# Designing a nanobody against an SLH domain: a worked example

The target is an SLH domain-containing protein from Gammaproteobacteria, and the sequence used here may be only one domain of it. SLH domains are best known for anchoring proteins to the bacterial cell surface. The binder is a nanobody, a single antibody domain that reaches its target mainly through three loops, CDR1, CDR2 and CDR3.

Target sequence: MKNKYAKAAVNAVLHFQNNSVNIVQSWQYAVREQFPNQIESQKKGCPKSAFLGLCEDGFVKGVPVGNYTRGTLNKSYAVKAVSILKANRNSSINSKQLWELVMDGESKTPNLQMDVVLALAESDLLNI

Starting nanobody: QVKLEESGGGLVQAGGSLRLSCAASGSIDSVRIMGWFRQAPGKEREFVADILLKTNKTYYADSVKGRFTIYRDNYKNTVYLQMNSLKPEDTAVYYCNAFDVEEIRKYWGQGTQVTVSS

Co-folded model of the target and the binder:
């Protein structure tokens, strides 16, 4: 697991599965664990919206469909990434390559969205 | 739409070699992954190899690693599968595929028969 937001995504799902809270609260718990003294890091929007966006459409195992985020662009990036991984199960695509495929020529700097997606995929936590 | 034209199949003795070709044409601007699957009689279609067209990163099924090489010709929009040390177990119809990242769609060729005699 490469970074703290990737770890937080996996830990949020596990926390949700073992506790009587909603998934947004589980995300907040997981980022607080990873960034205990760093309130602004706990609030970082791109990885949060990517994670919660996947949860909204039922892509995360054990997390019900719902309305968890207003971050529609980051959700769209994460959902497209999952669709690419689903269609190409035999290729071990890394976060940089996955972002390049999602962007398909558009110029935008990644902000850990693919790290979240790949962490969930590698931990077998995606419905794909 | 994307059209894929395969060639290079045939009959070869075990230990021999073949090279498959797949030429892509049409609306290929968002095609970013090309590769090969194969299907033996009575079996499900199985992955053989993929190549990411922007980086030339390649992936292989374990059963073909070290014997097969996928590569491309950027100038001809053509992907090749070099198949060495062929075994009777490699006998199958080989299908080229191309993945368009905007449509989220795989396109398939018509298939080319490879037969490896013992």
């Amino acid at each position: 697991m490469k970074n703290k937001y990737a770890k937080a995504a996996v830990n949020a799902v596990l926390h949700f599965q073992n506790n009587s809270v909603n998934i947004v609260q589980s995300w907040q718990y997981a980022v607080r664990e990873q960034f205990p003294n760093q309130i602004e890091s706990q609030k970082k929007g791109c990885p949060k919206s990517a994670f919660l966006g996947l949860c909204e459409d039922g892509f995360v195992k054990g997390v019900p469909v719902g309305n968890y985020t207003r971050g529609t662009l980051n959700k769209s990036y994460a959902v497209k990434a999952v669709s690419i991984l689903k269609a190409n199960r035999n290729s071990s695509i890394n976060s940089k390559q996955l972002w390049e495929l999602v962007m398909d020529g558009e110029s935008k700097t990644p902000n850990l969205q693919m790290d979240v997606v790949l962490a969930l995929a590698e931990s077998d936590l995606l419905n794909i | 739409q994307v059209k894929l034209e395969e060639s290079g199949g045939g009959l070869v003795q075990a230990g021999g070699s073949l090279r498959l070709s797949c030429a892509a044409s049409g609306s290929i601007d968002s095609v970013r992954i090309m590769g090969w699957f194969r299907q033996a009689p009575g079996k499900e279609r199985e992955f053989v190899a993929d190549i990411l067209l922007k980086t030339n990163k390649t992936y292989y099924a374990d059963s073909v690693k070290g014997r097969f090489t996928i590569y491309r010709d950027n100038y001809k929009n053509t992907v090749y599968l070099q198949m060495n040390s062929l075994k009777p177990e490699d006998t199958a119809v080989y299908y080229c595929n191309a993945f368009d990242v905007e449509e989220i769609r795989k396109y398939w060729g018509q298939g080319t028969q490879v037969t490896v005699s013992s």

Residues are numbered sequentially along each chain, not by an antibody scheme. Every structure here is a computed model, and every verdict on binding is a prediction drawn from the modelled interface, not a measurement.

The site combines helical residues (K80, S83, I84, A87, Q97, E100 and L101) with loop residues (N88, N90, S91, S92, D104 and G105). It therefore offers a few greasy patches, many polar groups, and charges of both signs. In the starting model, CDR1 of the binder met target L101 and D104, CDR2 met the stretch from S91 to Q97, and CDR3 lay along the helix from K80 to A87. Each candidate below changed the best design so far, called the parent.

## 1. K57->R + K106->Y

This candidate paired a mutation in CDR2 with one in CDR3, and its predicted affinity fell sharply. In the parent, binder K57 made only slight contact with target Q97, while the K106 side chain hydrogen-bonded to the backbone of target A87. With both mutations, the model no longer placed either residue reliably. Tyrosine lacks lysine's flexible, charged chain and may not have replaced that hydrogen bond, but the pair alone cannot assign blame. The parent was kept.

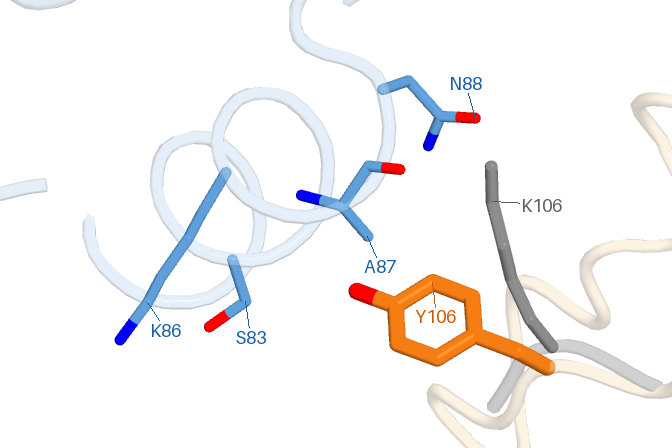
K106->Y in the binder, laid onto the parent's pose near target S83, K86, A87 and N88; in all close-ups the old side chain is gray, the new one orange and the target blue. These views use one predicted model apiece and draw its polar contacts as dashes; the text follows the consensus of the predictions, so the two can differ.

## 2. L52->N

Asparagine in place of leucine at CDR2 position 52 was predicted to be strongly deleterious. Binder L52 had rested against target Q97, and the new model gave no dependable placement for N52. Asparagine is polar and smaller in hydrophobic surface, so it probably could not supply the same nonpolar contact. The parent stayed unchanged.

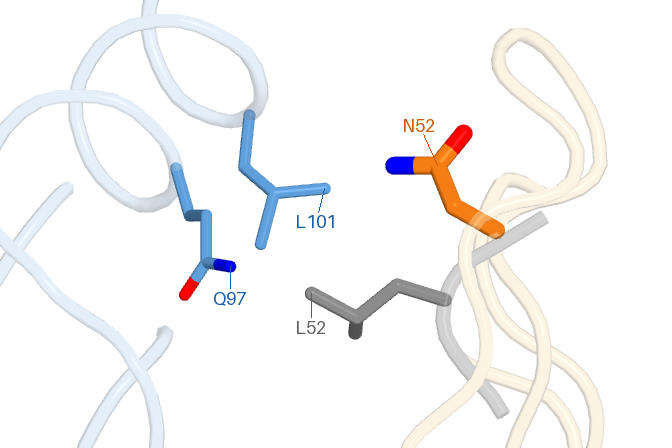
L52->N in the binder, with target Q97 and L101.

## 3. F99->N

This mutation in CDR3 was expected to hurt binding badly. Binder F99 had covered target I84 and A87, two nonpolar residues on the helix, and the model lost confidence in the arrangement once asparagine took its place. The likely cause is the loss of a large aromatic surface in favor of a small polar group. The parent was retained.

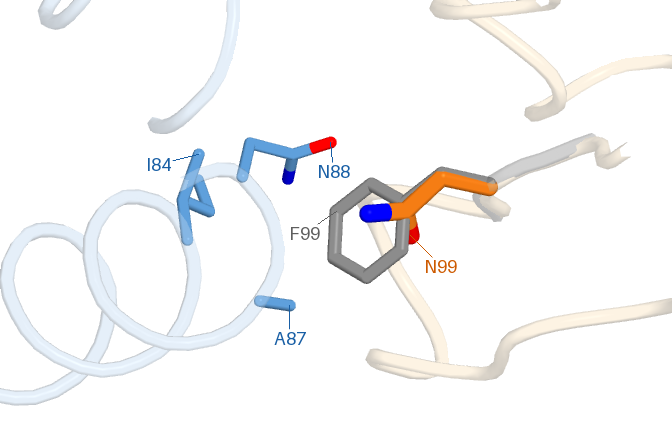
F99->N in the binder, laid onto the parent's pose beside target I84, A87 and N88.

## 4. F99->T

Threonine at the same CDR3 position also brought a large drop in predicted affinity. The contact at stake was again that of binder F99 with target I84 and A87, and T99 could not be positioned with confidence. Threonine does carry a methyl group, but it is far smaller than phenylalanine and probably covers too little of the nonpolar patch. The parent did not change.

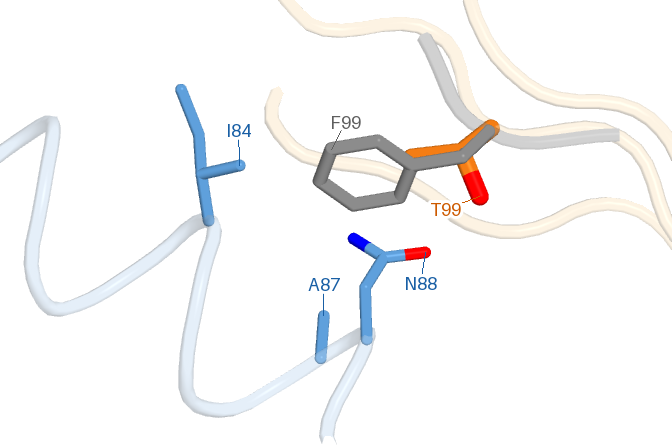
F99->T in the binder, laid onto the parent's pose beside target I84, A87 and N88.

## 5. Y59->L + F99->Q

Here a CDR2 mutation joined one in CDR3, and the combination was predicted to be severely deleterious. Binder Y59 had touched target S91 and S92, with hydrogen bonds to the S92 backbone and to Q97, while F99 had covered I84 and A87. Neither replacement had a trustworthy position in the model. Leucine cannot form side-chain hydrogen bonds and glutamine is not aromatic, so either change could have contributed; the test does not separate them. The parent remained in place.

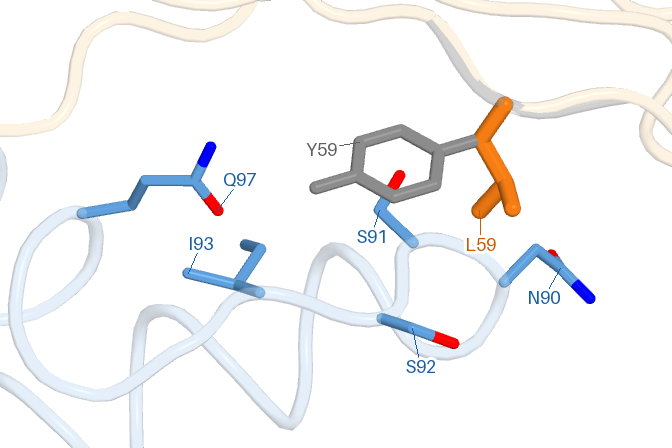
Y59->L in the binder, laid onto the parent's pose near target N90, S91, S92, I93 and Q97.

## 6. K57->R

Tested alone, this CDR2 mutation was predicted to be neutral. Binder K57 had only grazed target Q97, and R57 grazed both S92 and Q97. Swapping one long, positively charged side chain for another changes little at such a lightly used position. Since the same mutation had also appeared in the first candidate, on the same parent, K106->Y becomes the likelier source of that collapse. With no gain to carry forward, the parent was kept.

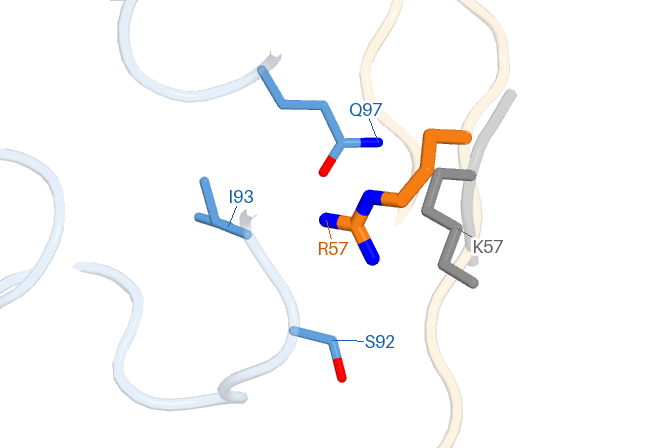
K57->R in the binder, with target S92, I93 and Q97.

## 7. E102->S

Replacing glutamate with serine in CDR3 was predicted to be beneficial, and the mutation was carried forward into a new parent. Binder E102 had formed a salt bridge with target K80, but its negative charge also sat close to that of target D104. S102 gave up the salt bridge and kept only a light contact with D104. Elsewhere, the backbone of binder V101 gained a hydrogen bond to K80, and binder I104 came to rest against K80. Relief of the repulsion between like charges may have outweighed the lost salt bridge.

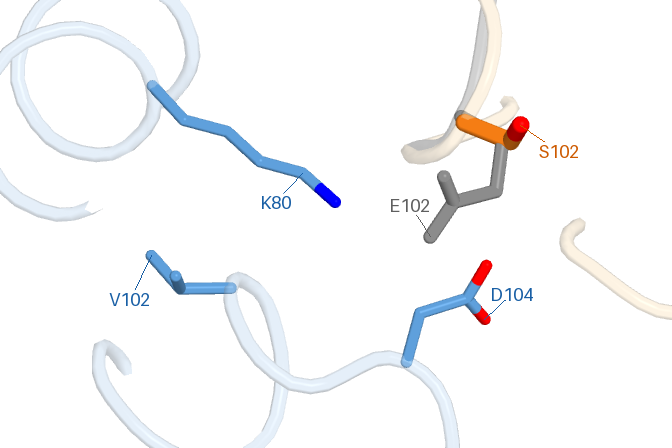
E102->S in the binder, with target K80, V102 and D104.

## 8. L52->G + K57->T

Both mutations fell in CDR2, and together they were predicted to cut affinity heavily. Binder L52 had contacted target Q97, with K57 just reaching the same residue; the model could settle neither G52 nor T57. Glycine has no side chain with which to replace leucine's contact, which may be the main loss, although K57->T was not tested alone. The parent, now carrying S102, was unchanged.

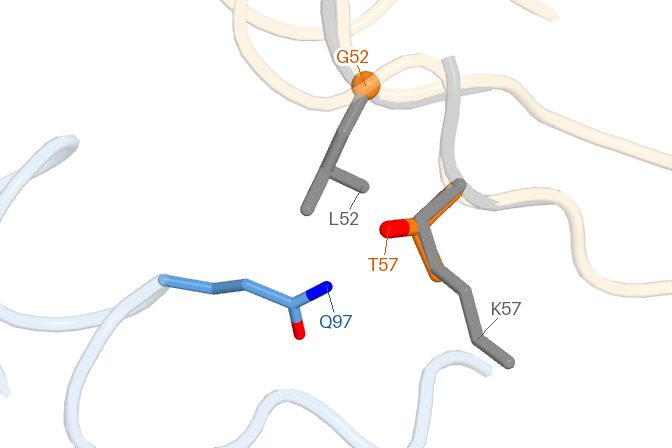
K57->T + L52->G in the binder, laid onto the parent's pose near target Q97.

## 9. I33->Y + S102->A

With one mutation in CDR1 and one in CDR3, this candidate was expected to bind much more weakly. Binder I33 had lain against target N88 and L101, and S102 had made a slight contact with D104. Neither new residue was placed with any certainty. Tyrosine is much bulkier than isoleucine and may not fit the same space, but the contribution of S102->A remains unknown. The parent was retained.

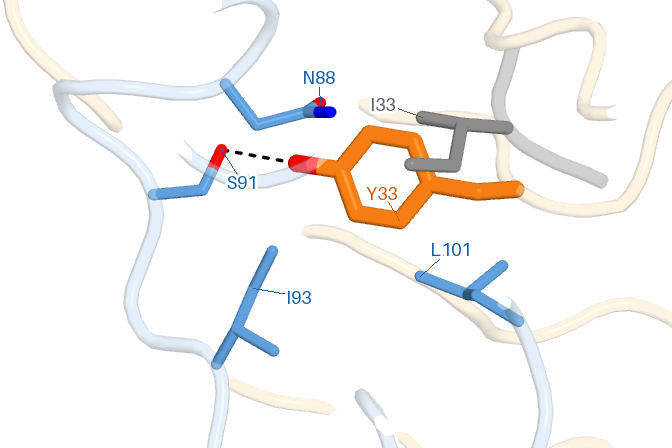
I33->Y in the binder, with target N88, S91, I93 and L101.

## 10. V101->P

Proline at CDR3 position 101 led to a steep fall in predicted affinity. In the parent, the backbone of binder V101 hydrogen-bonded to target K80, while its side chain touched L101 and D104. None of this could be modelled reliably with P101. Proline's ring restricts the backbone and limits its hydrogen bonding, a plausible problem at a position that uses its backbone. The parent stood.

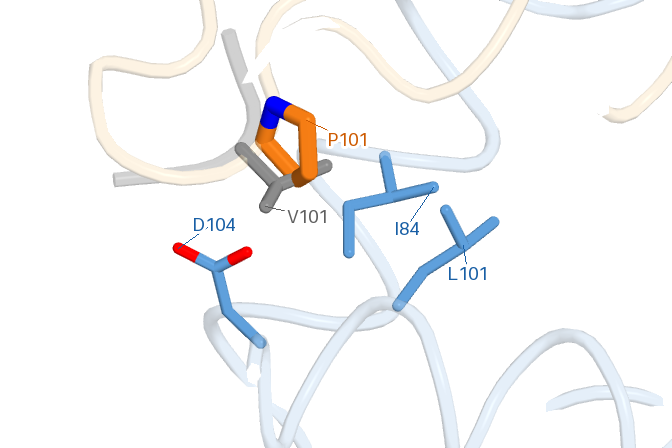
V101->P in the binder, with target I84, L101 and D104.

## 11. F99->H + V101->T

These two CDR3 mutations were jointly predicted to be highly deleterious. They altered binder F99, which covered target I84 and A87, and V101, which met K80 through its backbone and L101 and D104 through its side chain. The model became uncertain at both positions. Histidine is aromatic but smaller and more polar than phenylalanine, and threonine is more polar than valine, so nonpolar contact was probably weakened. Which mutation mattered more is unresolved, and the parent was kept.

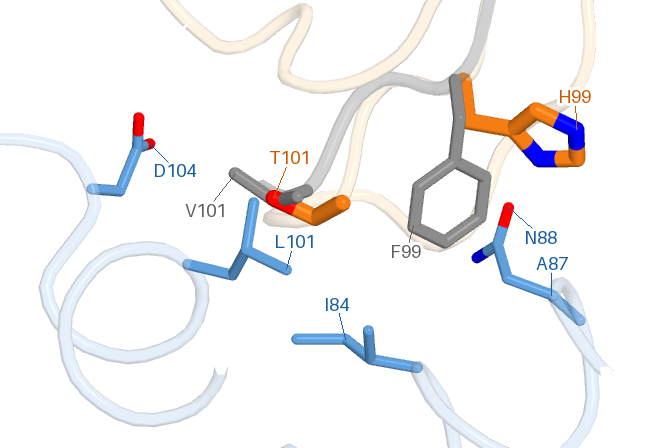
V101->T + F99->H in the binder, laid onto the parent's pose near target I84, A87, N88, L101 and D104.

## 12. S30->N + L52->I

This pairing of a CDR1 and a CDR2 mutation was predicted to hurt binding greatly. Yet the modelled contacts looked intact: binder N30 kept the hydrogen bond to target D104 and added further contact with it, while I52 still rested against Q97. The contacts therefore do not explain the result, nor do they show which mutation was responsible. The parent was not replaced.

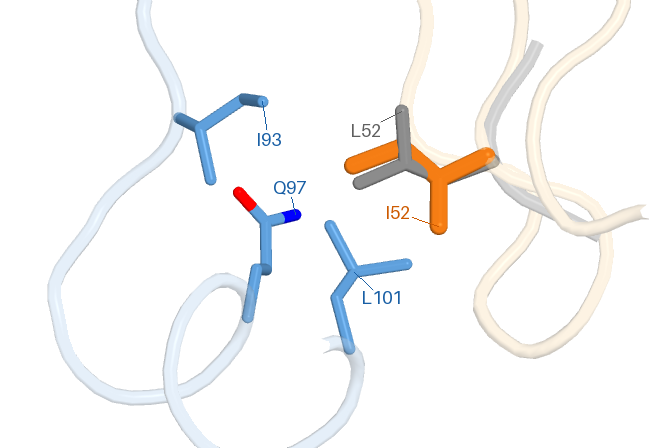
L52->I in the binder, with target I93, Q97 and L101.

## 13. Y59->H + K106->R

Predicted affinity rose with this pair, one mutation in CDR2 and one in CDR3, and both were carried forward. Binder H59 kept its contacts with target S91 and S92 and its hydrogen bond to the S92 backbone, but lost the one Y59 had made to Q97. R106 preserved the side-chain hydrogen bond to the A87 backbone and added another to N88. Binder V101 also gained contact with I84. Arginine's capacity for several hydrogen bonds may account for part of the gain, though the two mutations were never separated.

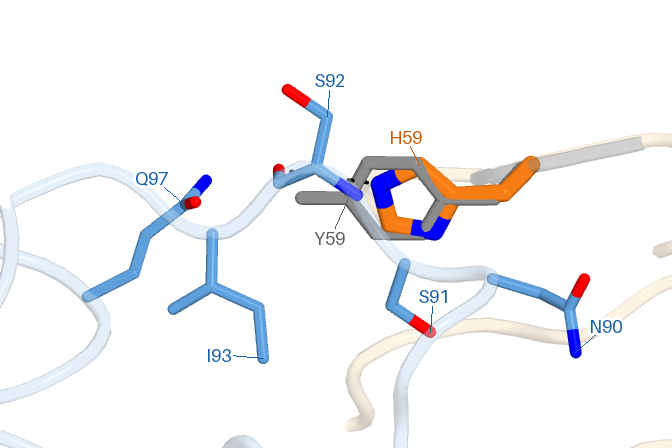
Y59->H in the binder, with target N90, S91, S92, I93 and Q97.

## 14. S102->G + R106->G

Two glycines in CDR3 were predicted to be strongly deleterious together. Binder G102 still made the light contact with target D104 that S102 had made, but G106 held nothing steadily, so the hydrogen bonds to A87 and N88 were gone. Binder I104 also lost its contact with S83. Glycine offers no side chain for hydrogen bonding, and it may loosen the loop as well. The parent, now with H59 and R106, was left as it was.

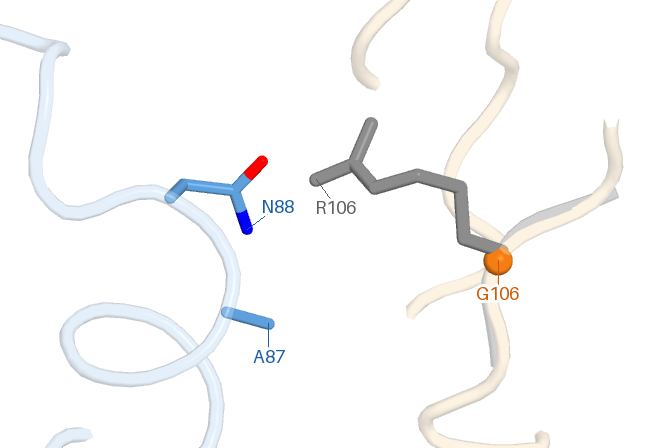
R106->G in the binder, with target A87 and N88.

## 15. S30->T

Although it adds only a methyl group, this CDR1 mutation was expected to weaken binding severely. Binder S30 had hydrogen-bonded to target D104; T30 touched D104 without that bond. Two contacts elsewhere also disappeared, I33 with L101 and V101 with I84. The extra bulk may have disturbed a close fit. The parent was retained.

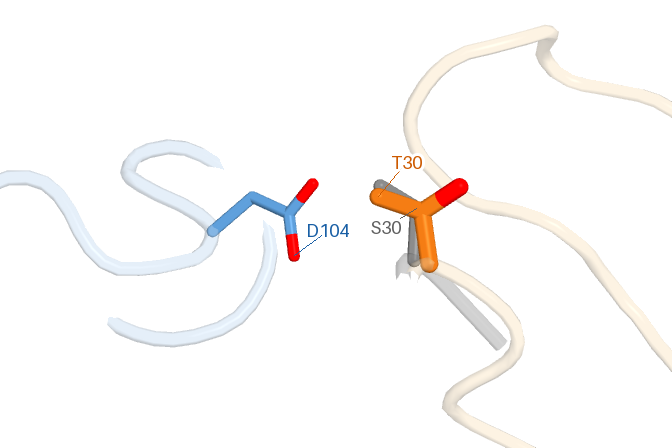
S30->T in the binder, with target D104.

## 16. R106->T

Threonine at CDR3 position 106 was predicted to be deleterious, by a clear but not drastic margin. The binder lost both R106 hydrogen bonds, to the backbone of target A87 and to N88, and T106 found no stable partner. V101 also lost its contact with I84, while F99 gained one with N88. Threonine is polar but short, so it probably could not reach the groups that arginine had reached. The parent was kept.

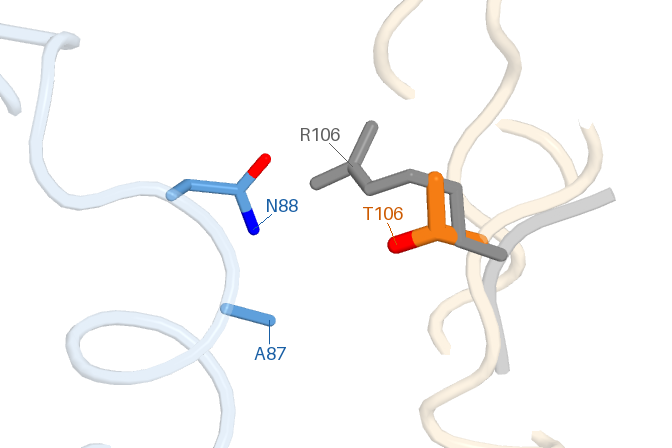
R106->T in the binder, with target A87 and N88.

## 17. I33->F

A larger hydrophobic residue at this CDR1 position caused a large drop in predicted affinity. Binder I33 had rested against target L101; F33 touched L101, N88 and I93, which is more contact, not less. However, binder V101 lost its own contact with L101. The bulkier ring may have gained its contacts at the expense of a neighbor's fit. The parent remained the best design.

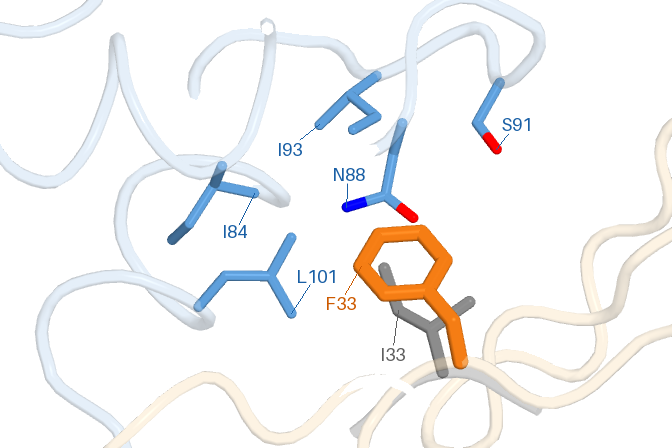
I33->F in the binder, with target I84, N88, S91, I93 and L101.

## The final design

The best design overall was the parent left standing after candidate 17: the starting nanobody with Y59->H, E102->S and K106->R. Its predicted affinity is far above that of the start, and its interface is modelled with confidence.

Final nanobody: QVKLEESGGGLVQAGGSLRLSCAASGSIDSVRIMGWFRQAPGKEREFVADILLKTNKTHYADSVKGRFTIYRDNYKNTVYLQMNSLKPEDTAVYYCNAFDVSEIRRYWGQGTQVTVSS

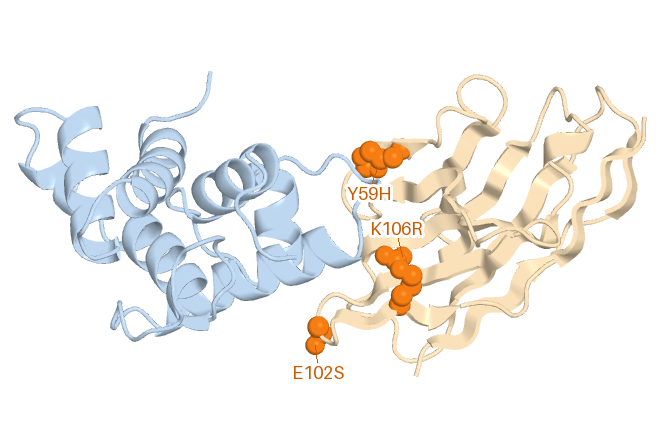
The whole final complex, with the target in pale blue, the binder in pale orange and the side chains that differ from the start as orange spheres.

## What this target wants from a binder

The predictions favor a nonpolar core framed by well-placed polar groups. In CDR3, position 99 wants phenylalanine against the helix around target A87: asparagine and threonine each failed alone, and glutamine and histidine failed in pairs. Position 101 favors valine, which uses both its side chain and its backbone. Proline was unfavorable there, and threonine was tested only beside another mutation.

Position 52 in CDR2 favors leucine against target Q97. Asparagine was predicted to be poor, while glycine and isoleucine appeared only in losing pairs. In CDR1, position 33 favors isoleucine over the bulkier phenylalanine, and position 30 favors a small serine that hydrogen-bonds to target D104.

Position 106 appears to want a long, positively charged side chain that can hydrogen-bond near target A87 and N88. Arginine arrived with Y59->H, so its own benefit is not isolated, but replacing it with threonine was predicted to hurt. At position 59, histidine is compatible with the best design, though its separate effect is unknown. At position 102, serine is favored over glutamate, whose negative charge lay near target D104. Position 57 tolerates lysine or arginine and seems to contribute little.

What the predictions advise against is polar replacement of the nonpolar core, extra bulk at positions 30 and 33, and negative charge beside D104. They also caution that more contact does not guarantee a better design: I33->F gained contacts and still fell far behind.